Target, a PQQ-binding-like beta-propeller repeat protein from Thermococcus (possibly one domain of it): MVFDVVSTEKGILLAGERDGEFYVAKLGEKNEINWEKSFENGAAIVLEPVKRGILVGGELHGRAVLVKISKEGELLWKKELWENGWIQVVKQDGDRLFAAGVIESEGKGYMGIEFLKEGIL
Starting binder, a minibinder of 88 residues: NVNAETGIDVLKEAFKKSKEILTPKQQVEGIVKNIEKKYEDEGEEIKEEIKKIGKEVISMVEDVDEDEIDYDKVAEKLFEFIDELLNQ

This is the structural model for those sequences.
């Protein structure tokens, strides 16, 4: 299942869930698969291409996560934002990262937001 | 400049994407609760300001029909507050 599609200069990025796993792929200009990566049980829900890679928000094992991968699909870092829920929105503004999504607590959902500094990379 | 409106756009997009799961009150109260937890170890002046702004934003959705809620103003109010906290 595909949750997000983002056009790039040389193709398309896909975020989704495949066989229960957090899935990201890059397609070329003729829709050929340039690369695809599956990580852990979960779903990649949102993509934000940035200067030094791709930010991917979603969930892993039911936990809301923000993941940064290289333009070649390799994991650079992973950060859990809250124990139950998922990320639906991610943006970067300079060294500030903004992420928003759903927090599940005591059988109820709430909207959550994280505002972080990534530091020098 | 795109960067100047990024936080407001994040909030507006999050409101849009969560409308099928969360009521307007759950959206706004959730953000306020999330911010209160992040600053729970700060001084009383900051924590009281968070509660004050939280009540103001919640009132913008509590007694208003869902189709009359001004989500742009809600997002602007929340982000201006978040931006102040980030520059502390």
């Amino acid at each position: 299942m595909v949750f997000d599609v983002v056009s790039t200069e040389k193709g398309i990025l896909l975020a989704g869930e495949r066989d229960g796993e957090f899935y990201v792929a890059k397609l070329g200009e003729k829709n050929e698969i340039n690369w695809e990566k599956s990580f852990e049980n979960g779903a990649a829900i949102v993509l934000e291409p940035v200067k030094r890679g791709i930010l991917v928000g979603g969930e892993l094992h039911g936990r809301a996560v923000l993941v940064k991968i290289s333009k070649e699909g390799e994991l650079l870092w992973k950060k859990e934002l809250w124990e139950n829920g998922w990320i639906q929105v991610v943006k970067q503004d300079g060294d500030r990262l903004f992420a928003a999504g759903v927090i599940e607590s005591e059988g109820k959902g709430y909207m959550g937001i994280e505002f972080l500094k990534e530091g020098i990379l | 400049n795109v960067n100047a409106e990024t936080g407001i756009d994040v909030l507006k997009e999050a409101f849009k994407k969560s409308k099928e799961i969360l009521t307007p009150k759950q959206q706004v109260e959730g953000i306020v609760k999330n911010i209160e937890k992040k600053y729970e170890d700060e001084g009383e002046e900051i924590k009281e300001e968070i509660k004050k702004i939280g009540k103001e934003v919640i009132s913008m959705v509590e007694d208003v029909d869902e189709d009359e809620i001004d989500y742009d103003k809600v997002a602007e109010k929340l982000f201006e507050f978040i931006d102040e906290l980030l520059n502390q």

The site on the target is a patch of neighbouring beta strands. Its greasy surface comes from V89, F98, M111, I113 and F115, with W86 at one end. Charged residues sit among these: K91, D93, R96 and E114. The strands also offer backbone groups for hydrogen bonding, notably at Q88, M111 and I113.

The starting binder covered this patch with three of its helices. Helix 1 ran from D93, K91 and F98 (binder N3, T6 and V10) to M111 and Q88 (binder A14, F15 and K17). The loop after it put I21 on W86 and L22 on G109, Y110 and M111. Helix 2 followed the target from M111 to F115, and helix 4 covered F98, R96 and F115. Helix 3 made no listed contact.

Every structure here is a model, and each verdict on binding was computed from the modelled interface, not measured. Each design was compared with the reference, the best design up to that point.

## Design 1: L11F

L11F, in helix 1, is predicted to be damaging, so the reference stayed as it was. In the reference, binder L11 packed against target I113. With phenylalanine the model no longer placed the two proteins together with confidence, so the new contacts are unknown. The likely problem is size: a flat aromatic ring is bulkier than leucine and may not fit the space over I113.

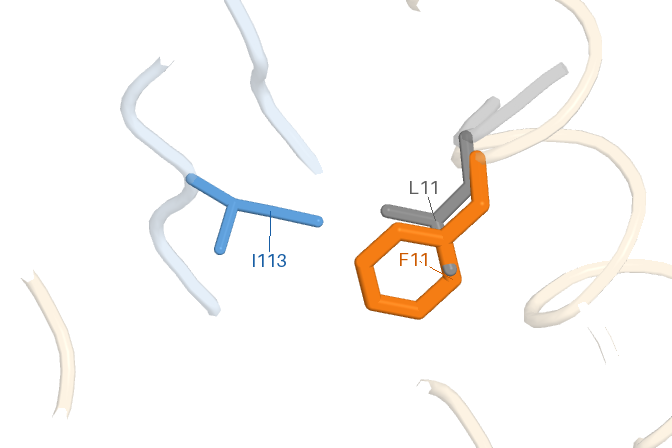
L11F in helix 1, beside target I113 (old side chain gray, new one orange, target residues blue). Throughout, dashed lines are the polar contacts of just the one model drawn; some don't hold up in repeat predictions, and the text doesn't count them.

## Design 2: I31F

The edit I31F, in helix 2, is predicted to be damaging and was not kept. Binder I31 packed on target M111, and the two residues also shared a backbone-to-backbone hydrogen bond. No reliable arrangement of the complex came out with F31. A larger side chain here probably crowds a place where the helix and the strand run close together.

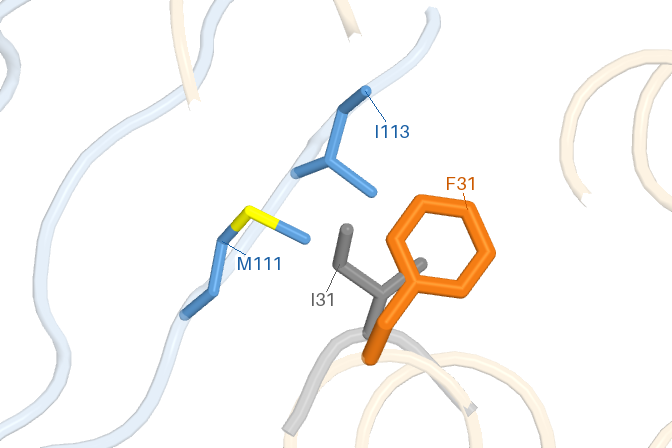
I31F in helix 2, beside target M111 and I113.

## Design 3: L86K

In helix 4, L86K is predicted to be damaging, and the reference was unchanged. Binder L86 had packed on target R96 and F115. The model with K86 was too uncertain to show what replaced those contacts. Charge offers a plausible reason: lysine brings a positive group close to R96, which is also positive, and gives up a greasy side chain that suited F115.

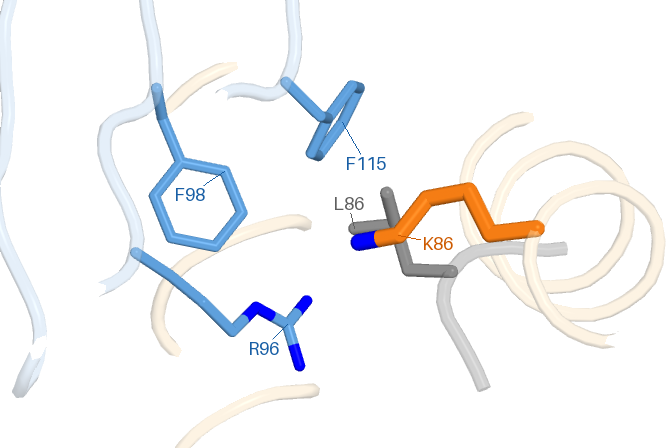
L86K in helix 4, beside target R96, F98 and F115.

## Design 4: L22H

L22H changed the loop between helices 1 and 2. It is predicted to be damaging and was dropped. The original leucine rested on target G109, Y110 and M111, a broad contact for one side chain. Once histidine took its place, the binding arrangement could not be predicted with confidence. Histidine is more polar than leucine, which probably suits this largely nonpolar contact less well.

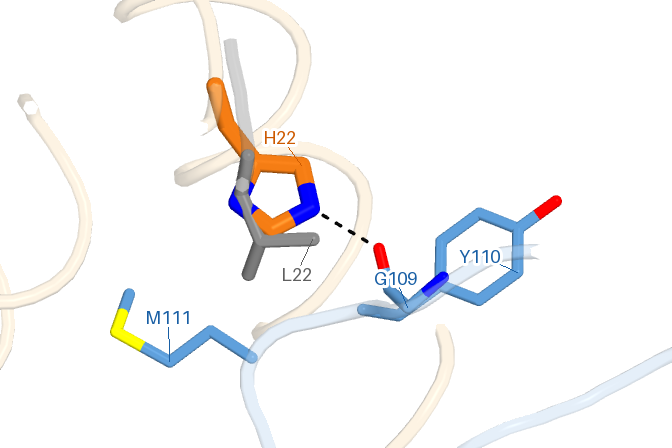
L22H in the loop after helix 1, beside target G109, Y110 and M111.

## Design 5: I82M

Replacing I82 with methionine in helix 4 is predicted to be damaging; the reference did not change. Binder I82 packed on target F115. Methionine is also hydrophobic, yet the modelled complex lost its certainty. Greasiness alone therefore seems not to be enough here, and the compact, branched shape of isoleucine may matter.

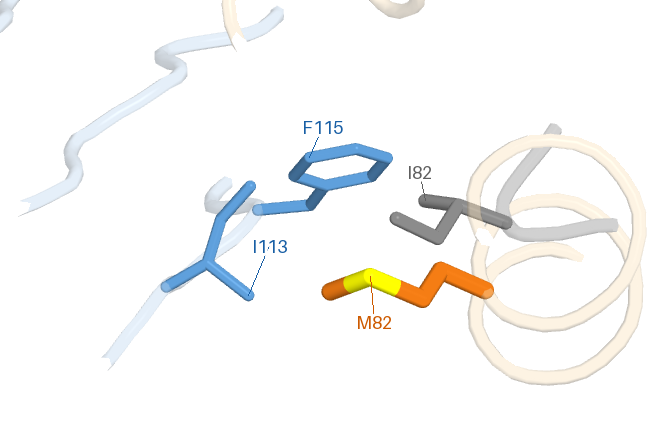
I82M in helix 4, beside target I113 and F115.

## Design 6: S18F

S18F, near the end of helix 1, is predicted to be damaging and was not carried forward. Binder S18 sat at the margin of the interface, with only slight contact to target Q88 and M111. With phenylalanine there, no dependable placement of the binder was found. A small residue had been exchanged for a much larger one, and the likeliest difficulty is lack of room.

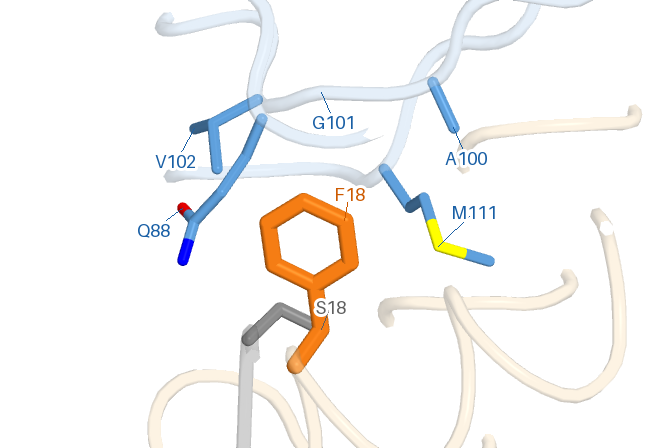
S18F in helix 1, beside target Q88, A100, G101, V102 and M111.

## Design 7: Q26E

At the start of helix 2, Q26E is predicted to be damaging, so Q26 was retained. This glutamine lay close to target G109, Y110 and M111 but made little contact with them. Glutamate is nearly the same size, so the main difference is its negative charge. That charge may be poorly accommodated here, although the complex was modelled too uncertainly to show how.

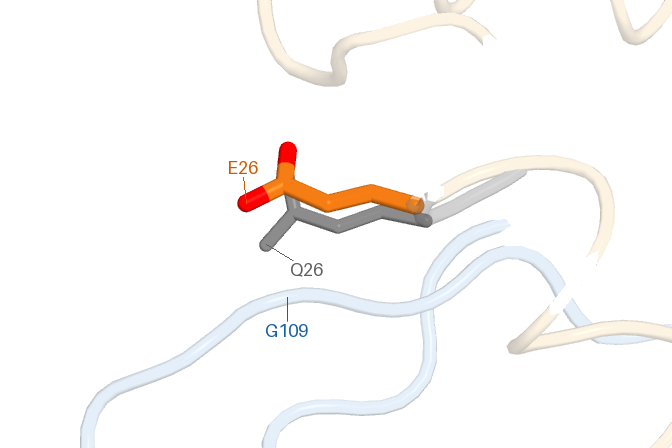
Q26E in helix 2, beside target G109.

## Design 8: I82Y

I82Y returned to the helix 4 position facing target F115. It is predicted to be damaging, and isoleucine stayed. An aromatic pair with F115 might look attractive, but the model gave no trustworthy view of one. Tyrosine is larger than isoleucine and carries a hydroxyl. Since methionine also did poorly here, the position appears particular about shape.

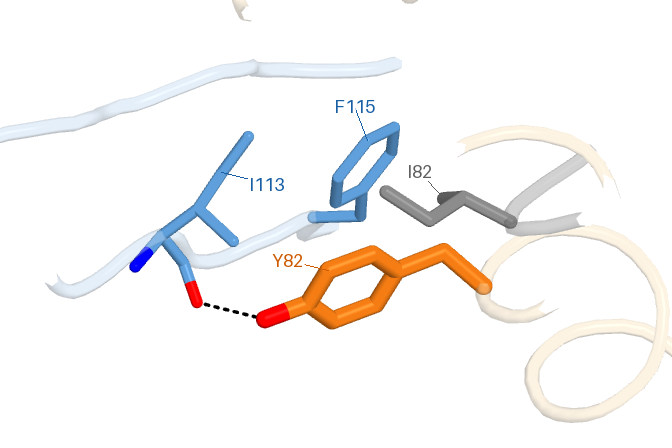
I82Y in helix 4, beside target I113 and F115.

## Design 9: N34S

N34S, in helix 2, is predicted to be advantageous and became the new reference. Binder N34 had used its side chain to hydrogen-bond to the backbone of target I113. S34 kept that bond and also packed on I113, perhaps because the shorter side chain allows a closer approach.

Other contacts shifted too. Binder V2 now packed on R96, the backbone of N3 hydrogen-bonded to D93, and the K38 side chain bonded to the backbone of F115. In exchange, T6 no longer touched F98, and K17 lost its backbone hydrogen bond to Q88.

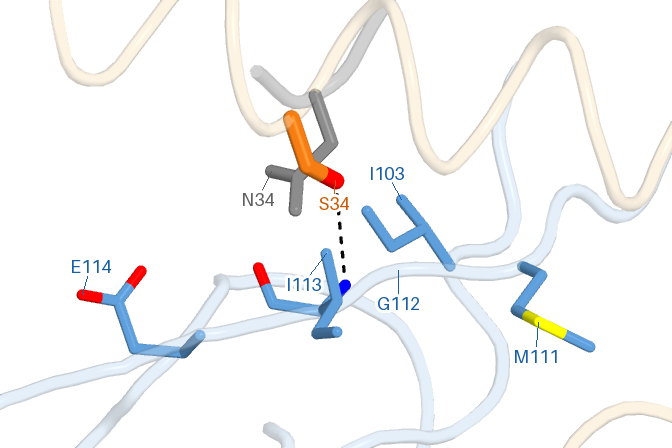
N34S in helix 2, beside target I103, M111, G112, I113 and E114.

## Design 10: I35Y

The edit I35Y, made next to S34 in helix 2, is predicted to be damaging and was rejected. Binder I35 only grazed target F115, so little direct contact was at stake. Even so, the modelled complex became unreliable with tyrosine. The added bulk is the probable cause, perhaps by disturbing closer contacts nearby.

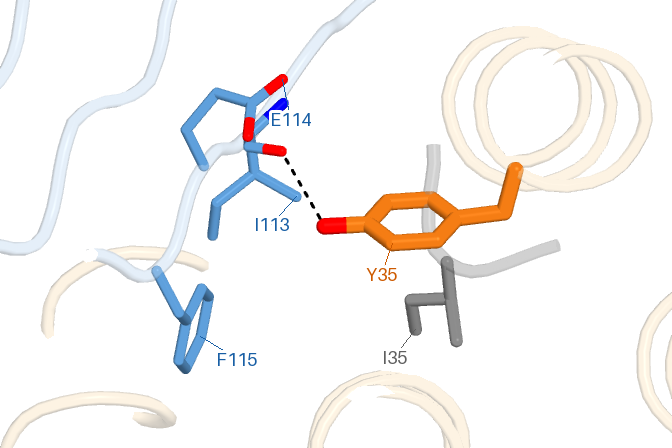
I35Y in helix 2, beside target I113, E114 and F115.

## Design 11: T6V

T6V, in helix 1, is predicted to be tolerated, with no real change either way, and was not carried forward. In this reference, binder T6 packed on target D93 without a hydrogen bond. V6 packed on both D93 and K91, while binder D83 gained a salt bridge with R96. The two side chains are close in size, which probably explains why the swap mattered so little.

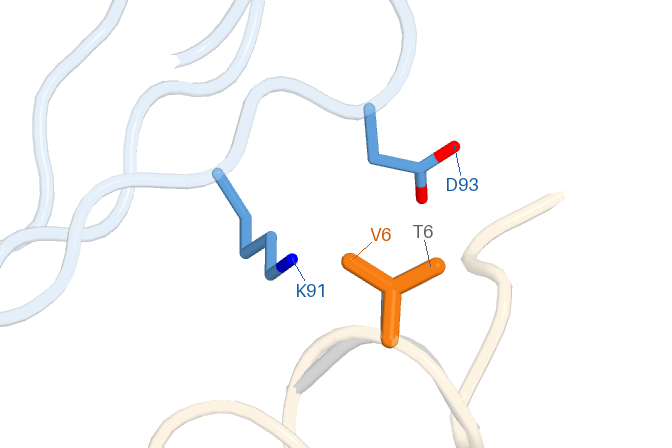
T6V in helix 1, beside target K91 and D93.

## Design 12: A14L

A14L, in the middle of helix 1, is predicted to be strongly damaging, and alanine was kept. The small A14 side chain packed directly on target M111. Leucine could in principle have offered more greasy surface, but the model lost any clear picture of the complex. Such a large drop suggests that the helix lies close to the strands here, leaving no space for a longer side chain.

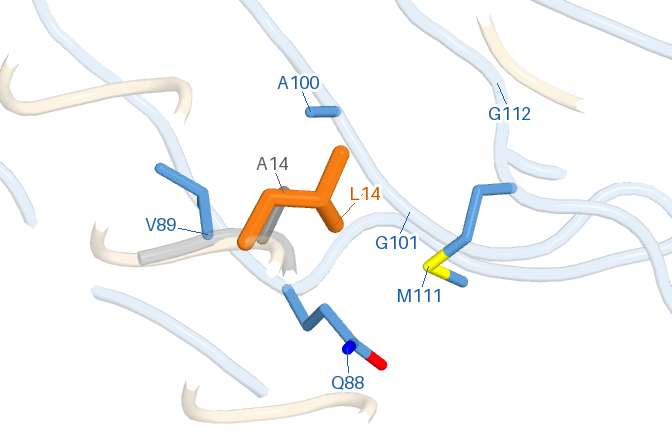
A14L in helix 1, beside target Q88, V89, A100, G101, M111 and G112.

## Design 13: L86K

L86K was made again, this time on the reference that carried S34. It is predicted to be strongly damaging and was again discarded. Here L86 packed on target F98 and F115, and its backbone hydrogen-bonded to R96. With lysine the complex could not be modelled confidently. The earlier inference still fits: a positive charge is unwelcome beside R96, and the two phenylalanines favor a hydrophobic partner.

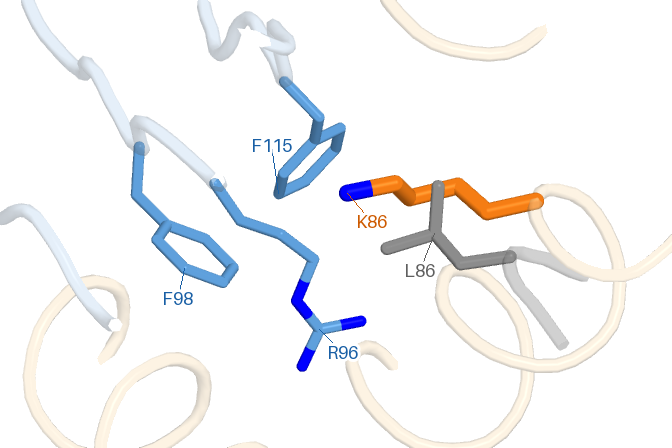
L86K in helix 4 on the reference with S34, beside target R96, F98 and F115.

## Design 14: F15W

In helix 1, F15W is predicted to be damaging, and the reference held. Both the old phenylalanine and the new tryptophan packed on target M111, so the direct contact survived.

The differences lay elsewhere. Binder I31 lost its packing on I113, and V2 moved from R96 to D93. N3 gained packing on R96, and T6 gained a hydrogen bond to D93. The larger tryptophan may have shifted the binder slightly, at the expense of helix 2.

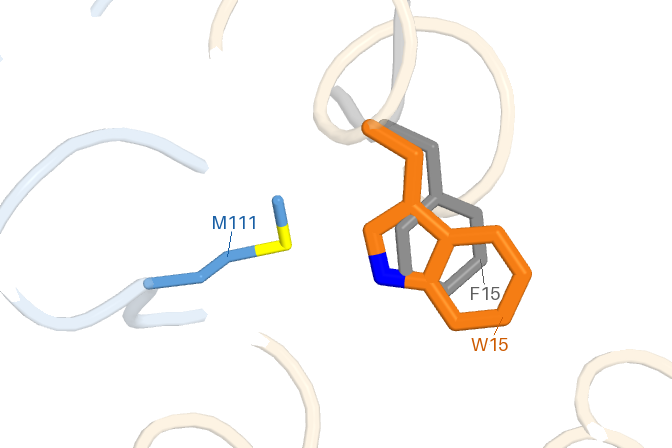
F15W in helix 1, beside target M111.

## Design 15: I31V

I31V, in helix 2, is predicted to be strongly advantageous and became the new reference. Valine kept both the backbone-to-backbone hydrogen bond with target M111 and the packing on it, but gave up the contact that I31 had made with I113.

At the far end of the interface, binder T6 gained a hydrogen bond to D93 and packing on F98, while V2 let go of R96. A slimmer side chain may let the helix settle better, which would also agree with the poor result for phenylalanine here. Still, the listed contacts do not fully account for so large a gain.

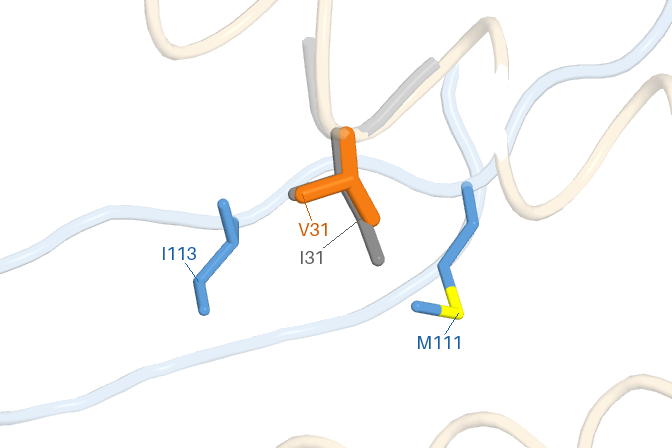
I31V in helix 2, beside target M111 and I113.

## Design 16: I53K

I53K changed helix 3, away from the target. It is predicted to be damaging and was left out. Neither I53 nor K53 made a lasting contact with the target. The only shifts were at binder N3, which gained packing on D93, and T6, which lost its packing on K91. These small changes do not explain the result. One possibility is that the isoleucine supports the binder's own fold, where a charged lysine would fit badly.

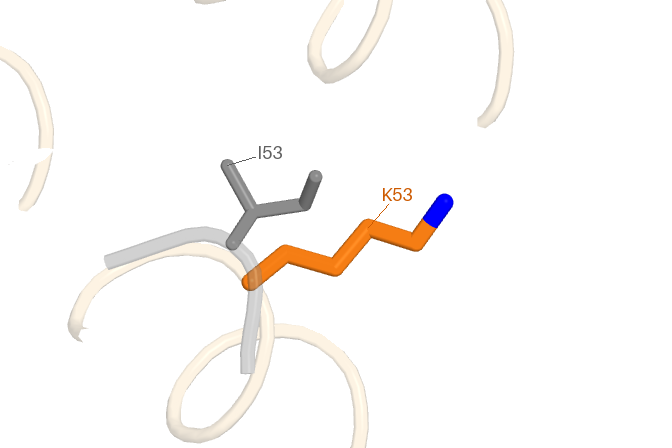
I53K in helix 3, with no target residue close enough to be drawn.

## Design 17: F79M

F79M, in helix 4, is predicted to be advantageous and was taken into the reference. Binder F79 packed on target F98, and M79 did the same, so the local contact was preserved in kind. The one listed gain was a hydrogen bond from binder N3 to R96. Methionine is hydrophobic and flexible, which may help it fit against the F98 ring.

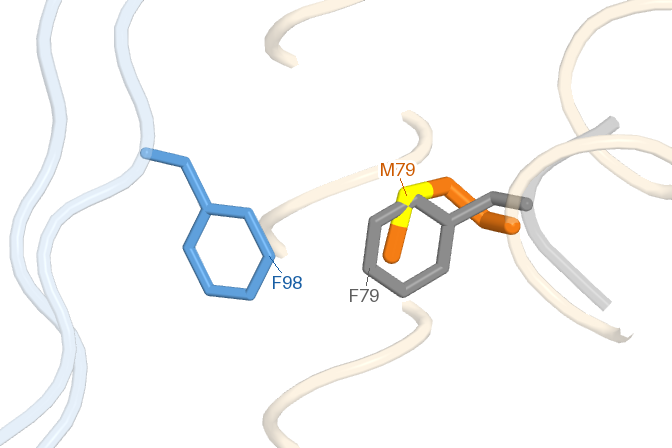
F79M in helix 4, beside target F98.

## Design 18: D9Y

The edit D9Y, in helix 1, is predicted to be tolerated, about level with the reference, and was not adopted. Binder D9 had scarcely met target K91, whereas Y9 packed on it. Binder K33 also gained packing on Y110, but N3 lost its hydrogen bond to R96. These gains and losses may roughly cancel out.

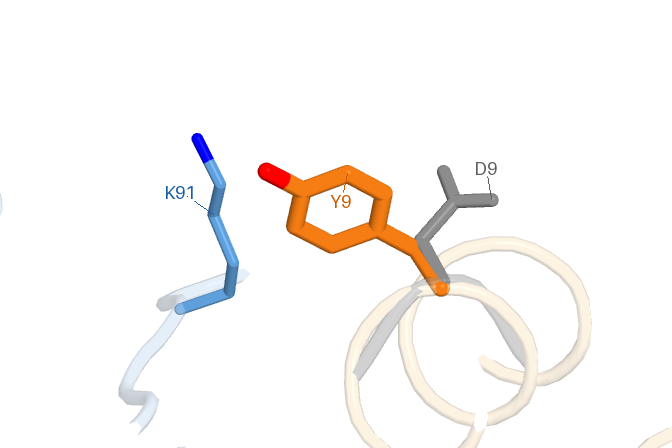
D9Y in helix 1, beside target K91.

## The best design

The best design overall was the starting binder with N34S, I31V and F79M. It is predicted to bind much better than the start, with a confidently modelled interface.

Final binder: NVNAETGIDVLKEAFKKSKEILTPKQQVEGVVKSIEKKYEDEGEEIKEEIKKIGKEVISMVEDVDEDEIDYDKVAEKLMEFIDELLNQ

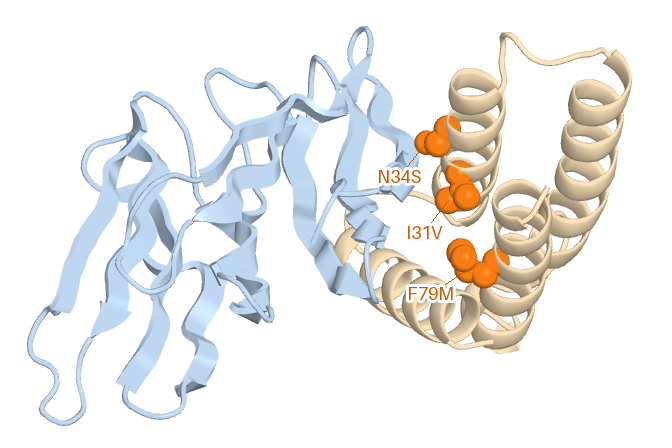
The whole final complex, with the target in pale blue, the binder in pale orange, and the side chains of S34, V31 and M79 as orange spheres.

## What this target wants from a binder

The predictions favor a binder that lies close to the strands, with compact side chains where the helices come nearest. Around target M111, that means alanine at binder position 14 and valine at 31. Isoleucine at 31 was weaker and phenylalanine did poorly. Position 15 suits an aromatic residue, but phenylalanine was preferred to tryptophan.

Along I113 and F115, the helix 2 position 34 favors a small polar side chain that can reach the backbone of I113. Serine did better there than asparagine. Leucine at 11 was preferred to phenylalanine, and isoleucine at 82 to both methionine and tyrosine.

Over F98 and R96, helix 4 should stay hydrophobic. Methionine was favored over phenylalanine at 79, and leucine at 86 outdid lysine on two different references. A positive charge beside R96 is best avoided.

In the loop, L22 should stay greasy against G109, Y110 and M111, and Q26 should stay uncharged. In the final model its side chain hydrogen-bonds to the backbone of G109. Large aromatics at 18 and 35 are also predicted to be harmful, though both residues made little contact.

There is more freedom at the edge near K91 and D93. Tyrosine was tolerated at 9, and so was valine at 6. That second edit was tried before T6 gained its hydrogen bond to D93, so it might cost more now.

Some contacts look useful but were never tested by an edit: K38 with E114, K17 with Q88, and N3 with D93 and R96. They are sensible to keep, but their value remains an inference. The result at I53 is a reminder that a residue far from the target can matter too.